# Reading the interface of a minibinder against an antitoxin domain

A lone cysteine sits among the hydrophobic patches and charged loops of this binding site. It belongs to the target, an antitoxin Xre/MbcA/ParS-like toxin-binding domain-containing protein from Alcaligenaceae.

Target sequence: MNEQDRGKVLRGCLDKRMLATLGTAYPAQGRQYTHLTPRIVAALGEIQSLSQIELPLLPTEDLGTLDRTDVTALYRMLRTVYLAELVFGDACRARDWLCAPKRRLRGRVPLLIAGHLEHAHRLEHWLMEIDEGCRL

Starting minibinder, 84 residues: DFLASLRAEYEAVKAELERRGDERGLARLRRKYERIVELDRAQLEANARQKVPLSDSPGGGSFPIPPIIRFAIALFLLLFFPVS

The two are predicted to dock like this:
Amino acid sequence: MNEQDRGKVLRGCLDKRMLATLGTAYPAQGRQYTHLTPRIVAALGEIQSLSQIELPLLPTEDLGTLDRTDVTALYRMLRTVYLAELVFGDACRARDWLCAPKRRLRGRVPLLIAGHLEHAHRLEHWLMEIDEGCRL
Amino acid sequence: DFLASLRAEYEAVKAELERRGDERGLARLRRKYERIVELDRAQLEANARQKVPLSDSPGGGSFPIPPIIRFAIALFLLLFFPVS
């Protein structure tokens, strides 16, 4: 399978998984978003439970205090986690990569920066490179 | 350059909140920004002090998350999910 076809398959799988979790596409700026908060938080909590990643401070009770910036950051974080799981094929390996400080990030941990737009894009590109390197 | 990108996002959201006159939103945004910057500095200092190995290669096997990284993750999540 060539790398362009693999990349399209991978993005298609990611989009499908995000849609399954959210029930809809993530809304554009200015559109209603608060109905997605419980679904995103639940999905992150499920990942924490299954992968033994310690996210001990995820809110379970006070979701109404999350503004759009918070929810968008959680969405980006979730998207990055799902992509890592697809690339590594293993939730534990994805967790290990996401939670380890990286030289390319000058000692920053991918999970901790995944909520910021530019860095989420950078991490997605990097995960695609890893996938390509594994096939080459 | 992480901080520069974070600053740019902060300034964009700040400008929108100023247009709306949302003083409470501005105060919340400032606290989030200041905490994220502080977490970034603390994370980098902690990793340097502990001499945490840096690797860009895909890892093999499952390893415990170092305590300092767990602390940084907890602070980051607390910033987004304040008590009350």

Every structure and outcome here comes from a computer model's judgment of predicted complexes, with nothing measured.

The binder has three helices, with a long loop between the second and third. Each mutant is made from the best design so far, called the template, and compared with it. Target residues are always marked as such, and all others are the binder's.

## 1. S62R

S62, in the long loop, only grazes target D96. What happens when it becomes arginine?

The mutant ranks about the same, so the template keeps serine. R62 finds no lasting partner on the target. A nearby opposite charge is apparently not enough to hold a flexible side chain in a salt bridge.

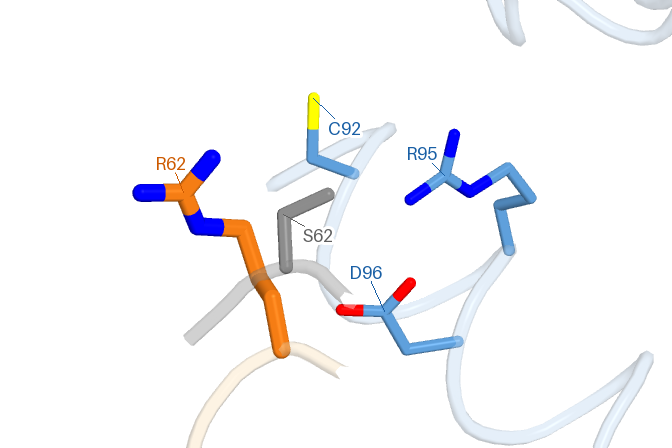
S62R, with the old side chain in gray, the new one in orange, and target C92, R95 and D96 in blue. The close-ups each come from a single predicted structure, whose polar contacts are dashed; a bond that most other predictions lack is treated as absent in the text.

## 2. E9Q/K32R/R70Y

E9 in helix 1 forms a salt bridge with target R76 and a hydrogen bond to target H116. K32 in helix 2 pairs with target D67 and D70, and R70 in helix 3 with target E54. How does E9Q/K32R/R70Y fare?

The combination is computed to be unfavorable and is dropped. The mutant cannot be placed reliably, so its contacts are unknown. Removing paired charges at positions 9 and 70 is a plausible cause, but no single change can be blamed.

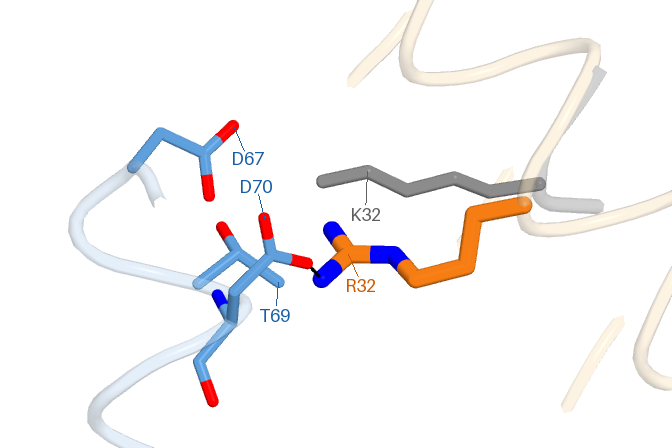
K32R beside target D67, T69 and D70.

## 3. N47L

N47 in helix 2 hydrogen-bonds to the backbone of target G107. What does leucine do in its place?

The modelled interface improves, and N47L enters the template. L47 rests against target P101, while Q43 moves its hydrogen bond from the backbone of target V109 to that of target G107. The binder probably benefits from covering the nonpolar proline ring while a neighbor takes over the polar role.

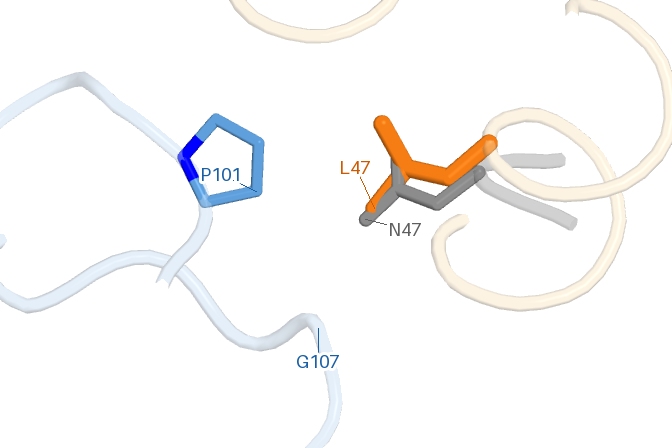
N47L with target P101 and G107.

## 4. G61S

G61, in the long loop, has no consistent contact with the target. Does serine here make a difference?

This mutant ranks better, and G61S is carried forward. S61 merely brushes target D96, and packing shifts elsewhere: I65 gains target I53, while I73 trades target I53 and C99 for target L55. Serine may restrict the loop's motion, but the contacts offer no clear explanation.

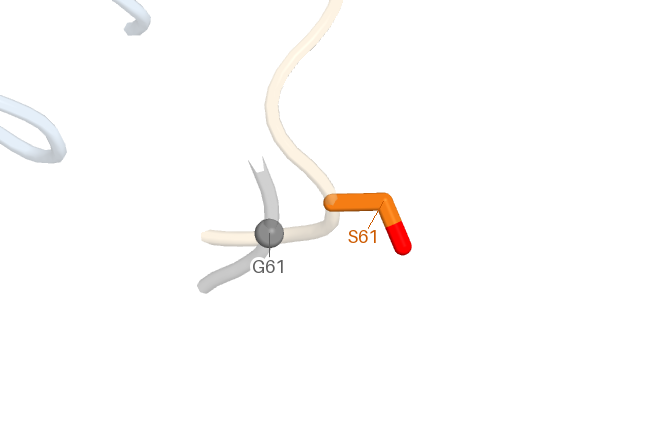
G61S, with no target residue near enough to be drawn.

## 5. I73Y

I73 in helix 3 nestles against target L55, L111 and L112. How does tyrosine compare?

It is far inferior by the score, and isoleucine stays. No trustworthy bound arrangement emerges. A likely reading is that this leucine-lined patch has neither room for the ring nor a partner for its hydroxyl.

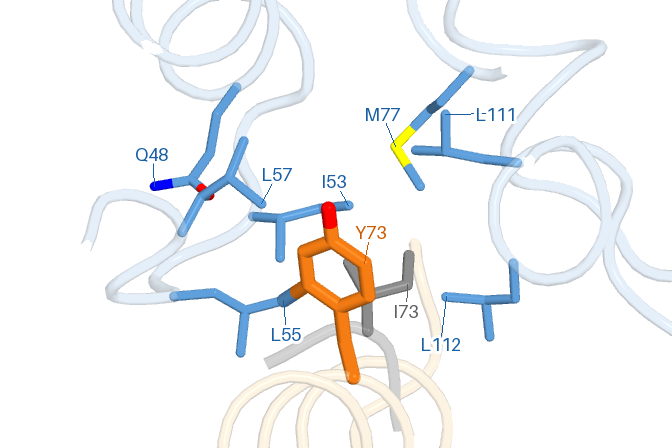
I73Y among target I53, L55, M77, L111 and L112.

## 6. F2L/E9D/K32T

In helix 1, F2 lies against target R108, I113 and H119, and E9 bonds with target R76 and H116. K32 in helix 2 pairs with target D70. What follows from F2L/E9D/K32T?

The mutant ranks far worse and is set aside, with its position on the target uncertain. All three side chains become smaller, and position 32 also loses its charge. They may no longer reach their partners, though their separate effects are unknown.

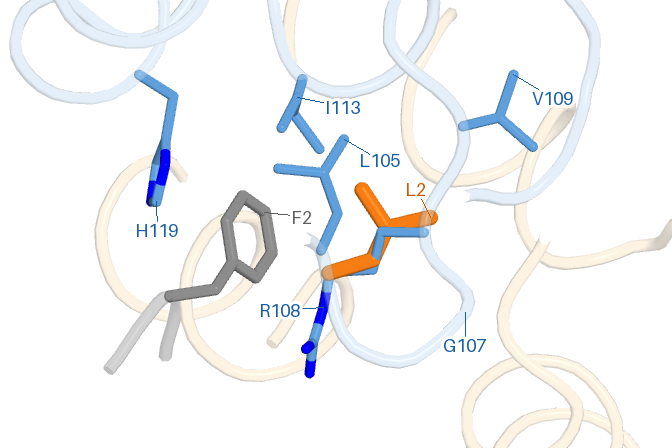
F2L, laid onto the template's pose, near target R108, I113 and H119.

## 7. Q43E/D56N/G59A

Q43 in helix 2 hydrogen-bonds to the backbone of target G107. In the long loop, D56 bonds to the backbone of target R103 and R104 and touches target W126, while G59 skims target F88 and R93. What is the effect of Q43E/D56N/G59A?

The set is computed to be strongly unfavorable and is not kept. Without a dependable complex, only general chemistry suggests why. Glutamate cannot donate the hydrogen bond that glutamine offers a backbone carbonyl, and asparagine lacks the charge that suits aspartate to backbone NH groups. G59A may also contribute.

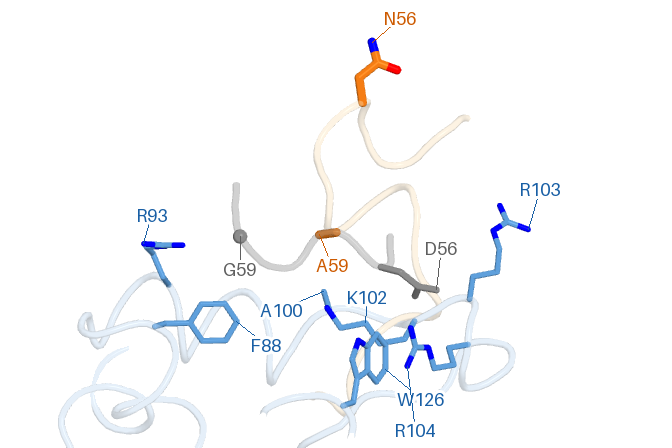
D56N and G59A, laid onto the template's pose, with target F88, R93, R103, R104 and W126.

## 8. L47A

L47 in helix 2 covers target P101. Where does alanine at this position rank?

It ranks far worse, with no reliable placement, so leucine remains. Alanine is probably too short either to cover the proline as leucine does or to replace asparagine's contact with the target backbone. Being nonpolar does not seem to be enough.

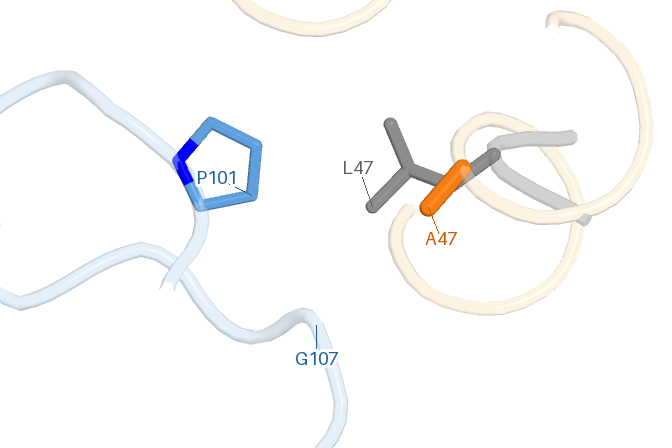
L47A next to target P101 and G107.

## 9. I69F

I69 in helix 3 leans on target V109. What comes of exchanging it for phenylalanine?

The change is computed to be highly unfavorable, and the template is unaltered. The model cannot settle on a bound arrangement. Since both side chains are hydrophobic, the likely trouble is the size or shape of the ring.

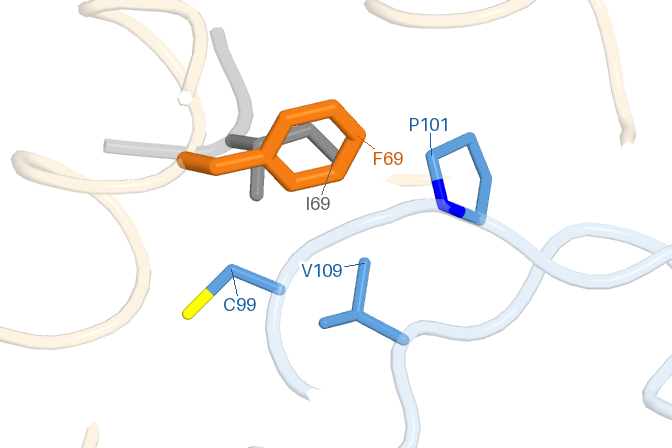
I69F with target C99, P101 and V109.

## 10. S5R

S5 in helix 1 sits against target E118 and hydrogen-bonds to it. How does arginine fare beside this acid?

By the score, S5R is far inferior, and serine is retained. The predicted complex is too uncertain to show any new contacts. Serine already reaches the glutamate, so arginine may be too long for the gap despite its complementary charge.

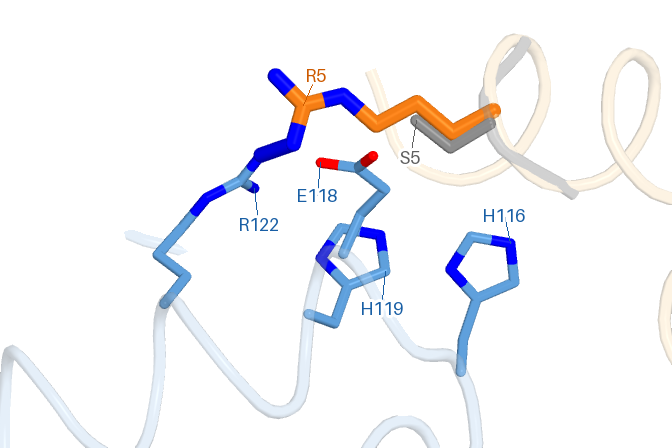
S5R near target H116, E118, H119 and R122.

## 11. A8R/R28K/G59P

A8 in helix 1 has no regular target partner, R28 in helix 2 pairs with target D67 and D70, and loop residue G59 lightly touches target F88 and R93. What does A8R/R28K/G59P do?

The modelled interface improves greatly, and all three changes join the template. R8 forms a salt bridge with target E118. K28 keeps both aspartate partners and hydrogen-bonds to the backbone of target T65. P59 rests on target D96 and bonds through its own backbone to target R93, while F63 gains packing and a backbone hydrogen bond with target D96.

An added charge pair, a better-fitting lysine and a stiffer loop could each help, but this mutant alone cannot divide the credit.

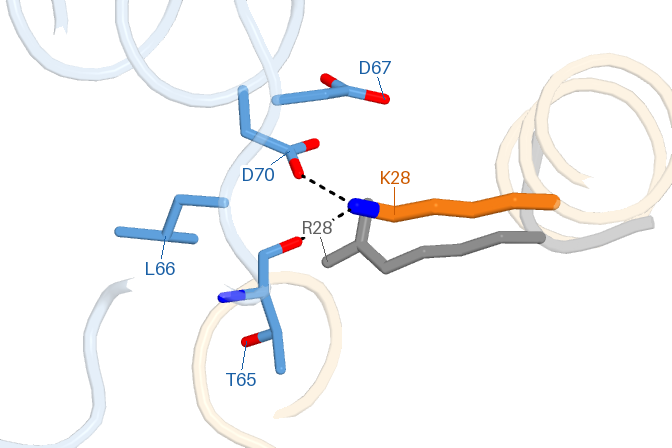
R28K with target T65, L66, D67 and D70.

## 12. K28R

K28 in helix 2 engages target D67, D70 and the backbone of target T65. What if arginine returns while R8 and P59 stay?

The mutant ranks worse, so lysine holds its place. R28 makes only glancing contact with target T65 and D67, and the salt bridge from R70 to target E54 disappears. This isolates a benefit of lysine in the present template, perhaps because its compact charged tip fits better between the backbone and the aspartates.

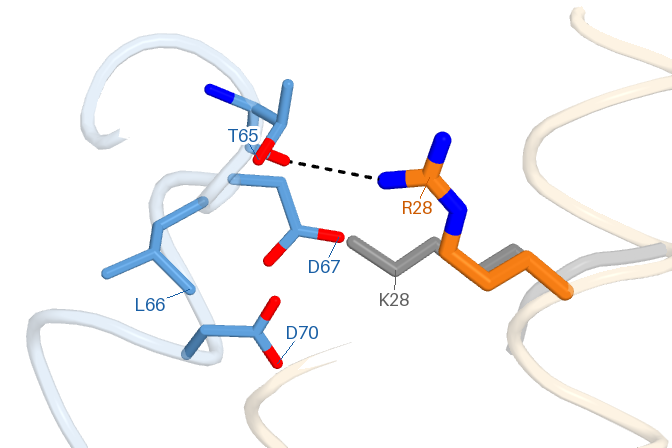
K28R beside target T65, L66, D67 and D70.

## 13. F80R

F80 in helix 3 lies across target L66, D70, A73 and L74. How does the interface respond to arginine here?

The modelled interface deteriorates, and F80 is kept. R80 forms a salt bridge with target D70 and a hydrogen bond to the backbone of target T69, but the ring's packing is gone and K28 loses its salt bridges. The arginine seems to compete for an acid that already has partners while leaving a nonpolar patch uncovered.

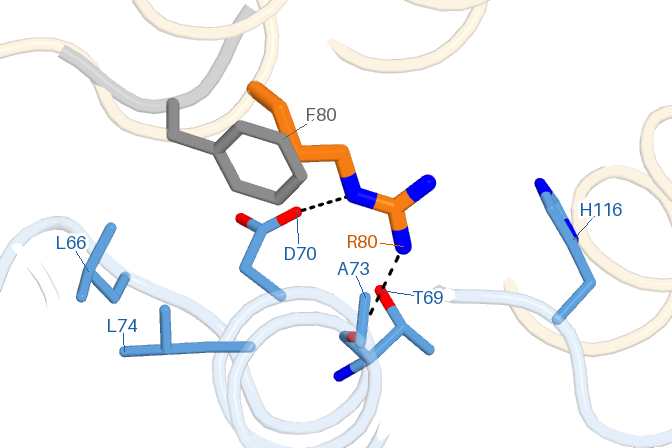
F80R among target L66, T69, D70, A73 and L74.

## 14. I69E

I69 in helix 3 still contacts target V109. What is the result of placing glutamate there?

I69E ranks far worse and is discarded, with no credible docking to inspect. Burying a charge against valine is probably costly. Taken with I69F, this suggests that the position needs both nonpolar character and moderate size.

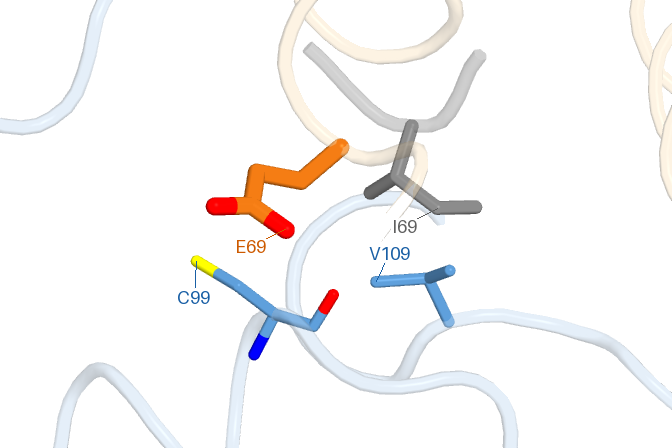
I69E with target C99 and V109.

## 15. L54E/F80R/P82A

L54 in the long loop touches target P101, R103 and G107. F80 in helix 3 covers target L66, D70, A73 and L74, and P82 in the tail has no stable contact. How does L54E/F80R/P82A compare with the template?

It is far inferior by the score and is not adopted. E54 keeps leucine's neighbors, R80 pairs with target D70, and A82 stays free. K28 loses its salt bridge to target D70, and Q43 its bond to target G107.

The drop exceeds that of F80R alone, so the other changes probably add a cost, perhaps from placing a charge against target P101.

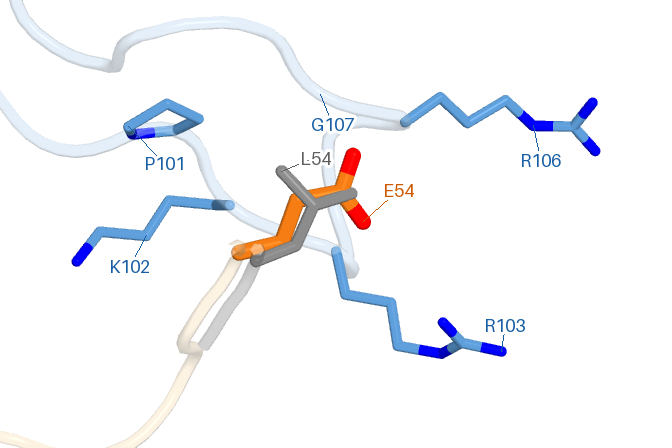
L54E near target P101, K102, R103, R106 and G107.

## 16. I65P

I65, late in the long loop, fits against target I53, R95 and C99, the site's cysteine. What does proline do here?

The modelled interface deteriorates sharply, and the template keeps I65. P65 retains only a faint contact with target C99. Nearby, P59 loses its packing against target D96, and F63 its backbone bond to the same residue. Proline's short reach and constrained backbone probably disturb this whole stretch of loop.

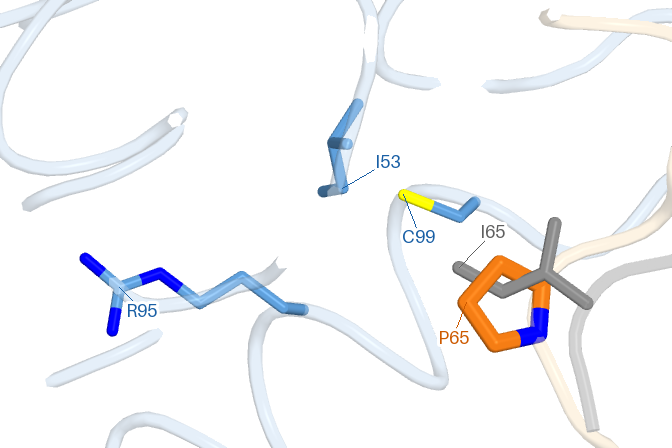
I65P with target I53, R95 and C99.

## 17. I65V

With loop residue I65 again starting against target I53, R95 and C99, how does valine perform?

The two designs are about level by the score, and the template stands. V65 holds target R95 and C99 but no longer reaches target I53, while I73 picks up target L55. A smaller branched side chain appears to preserve the packing that matters.

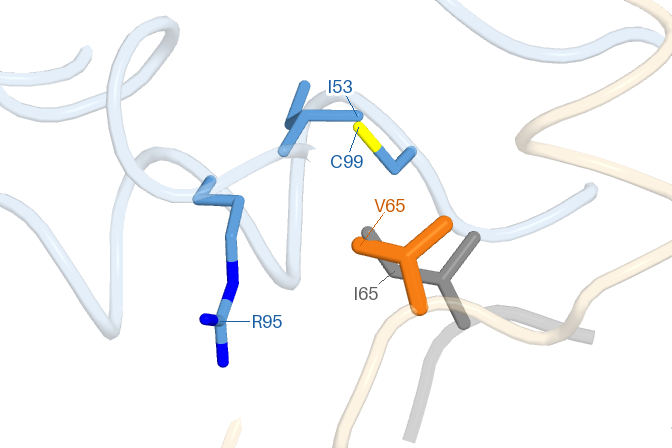
I65V beside target I53, R95 and C99.

## 18. L54E/I65P/P82A

In the long loop, L54 meets target P101, R103 and G107, and I65 meets target I53, R95 and C99. P82 in the tail lacks a steady partner. What happens with L54E/I65P/P82A?

The combination is computed to be very unfavorable and is left behind. Its binding geometry is unresolved. I65P carries a large penalty alone and could account for the result, so little can be concluded about the other changes.

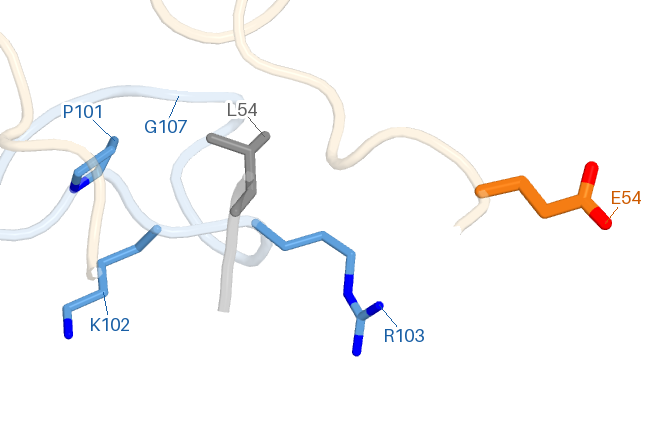
L54E, laid onto the template's pose, with target P101, K102, R103 and G107.

## The resulting design

The best design overall is mutant 11, which differs from the start by A8R/R28K/N47L/G59P/G61S. It ranks far better than the starting binder, and its interface is predicted with confidence.

Final sequence: DFLASLRREYEAVKAELERRGDERGLAKLRRKYERIVELDRAQLEALARQKVPLSDSPPGSSFPIPPIIRFAIALFLLLFFPVS

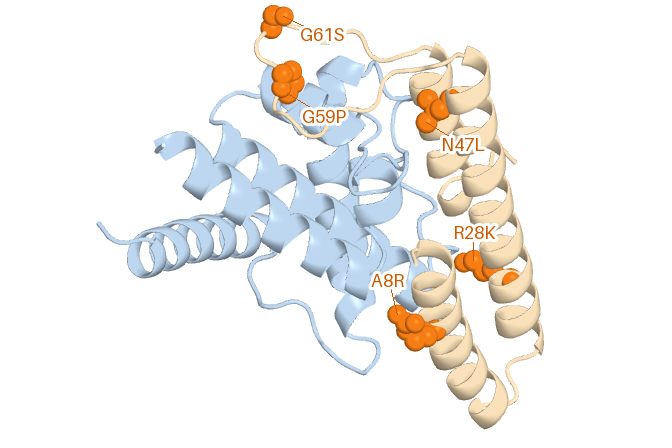
The whole final complex, with the target in pale blue, the binder in pale orange, and side chains that differ from the start as orange spheres.

## What this target wants from a binder

The predictions favor a closely fitted hydrophobic face in and around helix 3. I69 meets target V109, I73 meets target L111 and L112, and F80 covers target L66, A73 and L74, with the untested F76, L77 and F81 extending the patch. Position 65 takes isoleucine or valine against target C99, and position 47 does best with leucine on target P101, alongside L54.

Around this face, the predictions favor polar side chains of suitable reach. K28 and K32 face the acidic patch at target D67 and D70, E9 pairs with target R76, and S5 and R8 share target E118. Q43 and D56 hold the target backbone, and the preferred loop carries P59 and S61. Of these, only positions 5, 28 and 61 are tested singly.

The predictions argue against aromatic rings at 69 or 73, glutamate at 69, alanine at 47, proline at 65, and arginine at 5, 28 or 80. They also disfavor the combinations that shorten or neutralize established charged partners, and the trade of hydrophobic packing for a new salt bridge.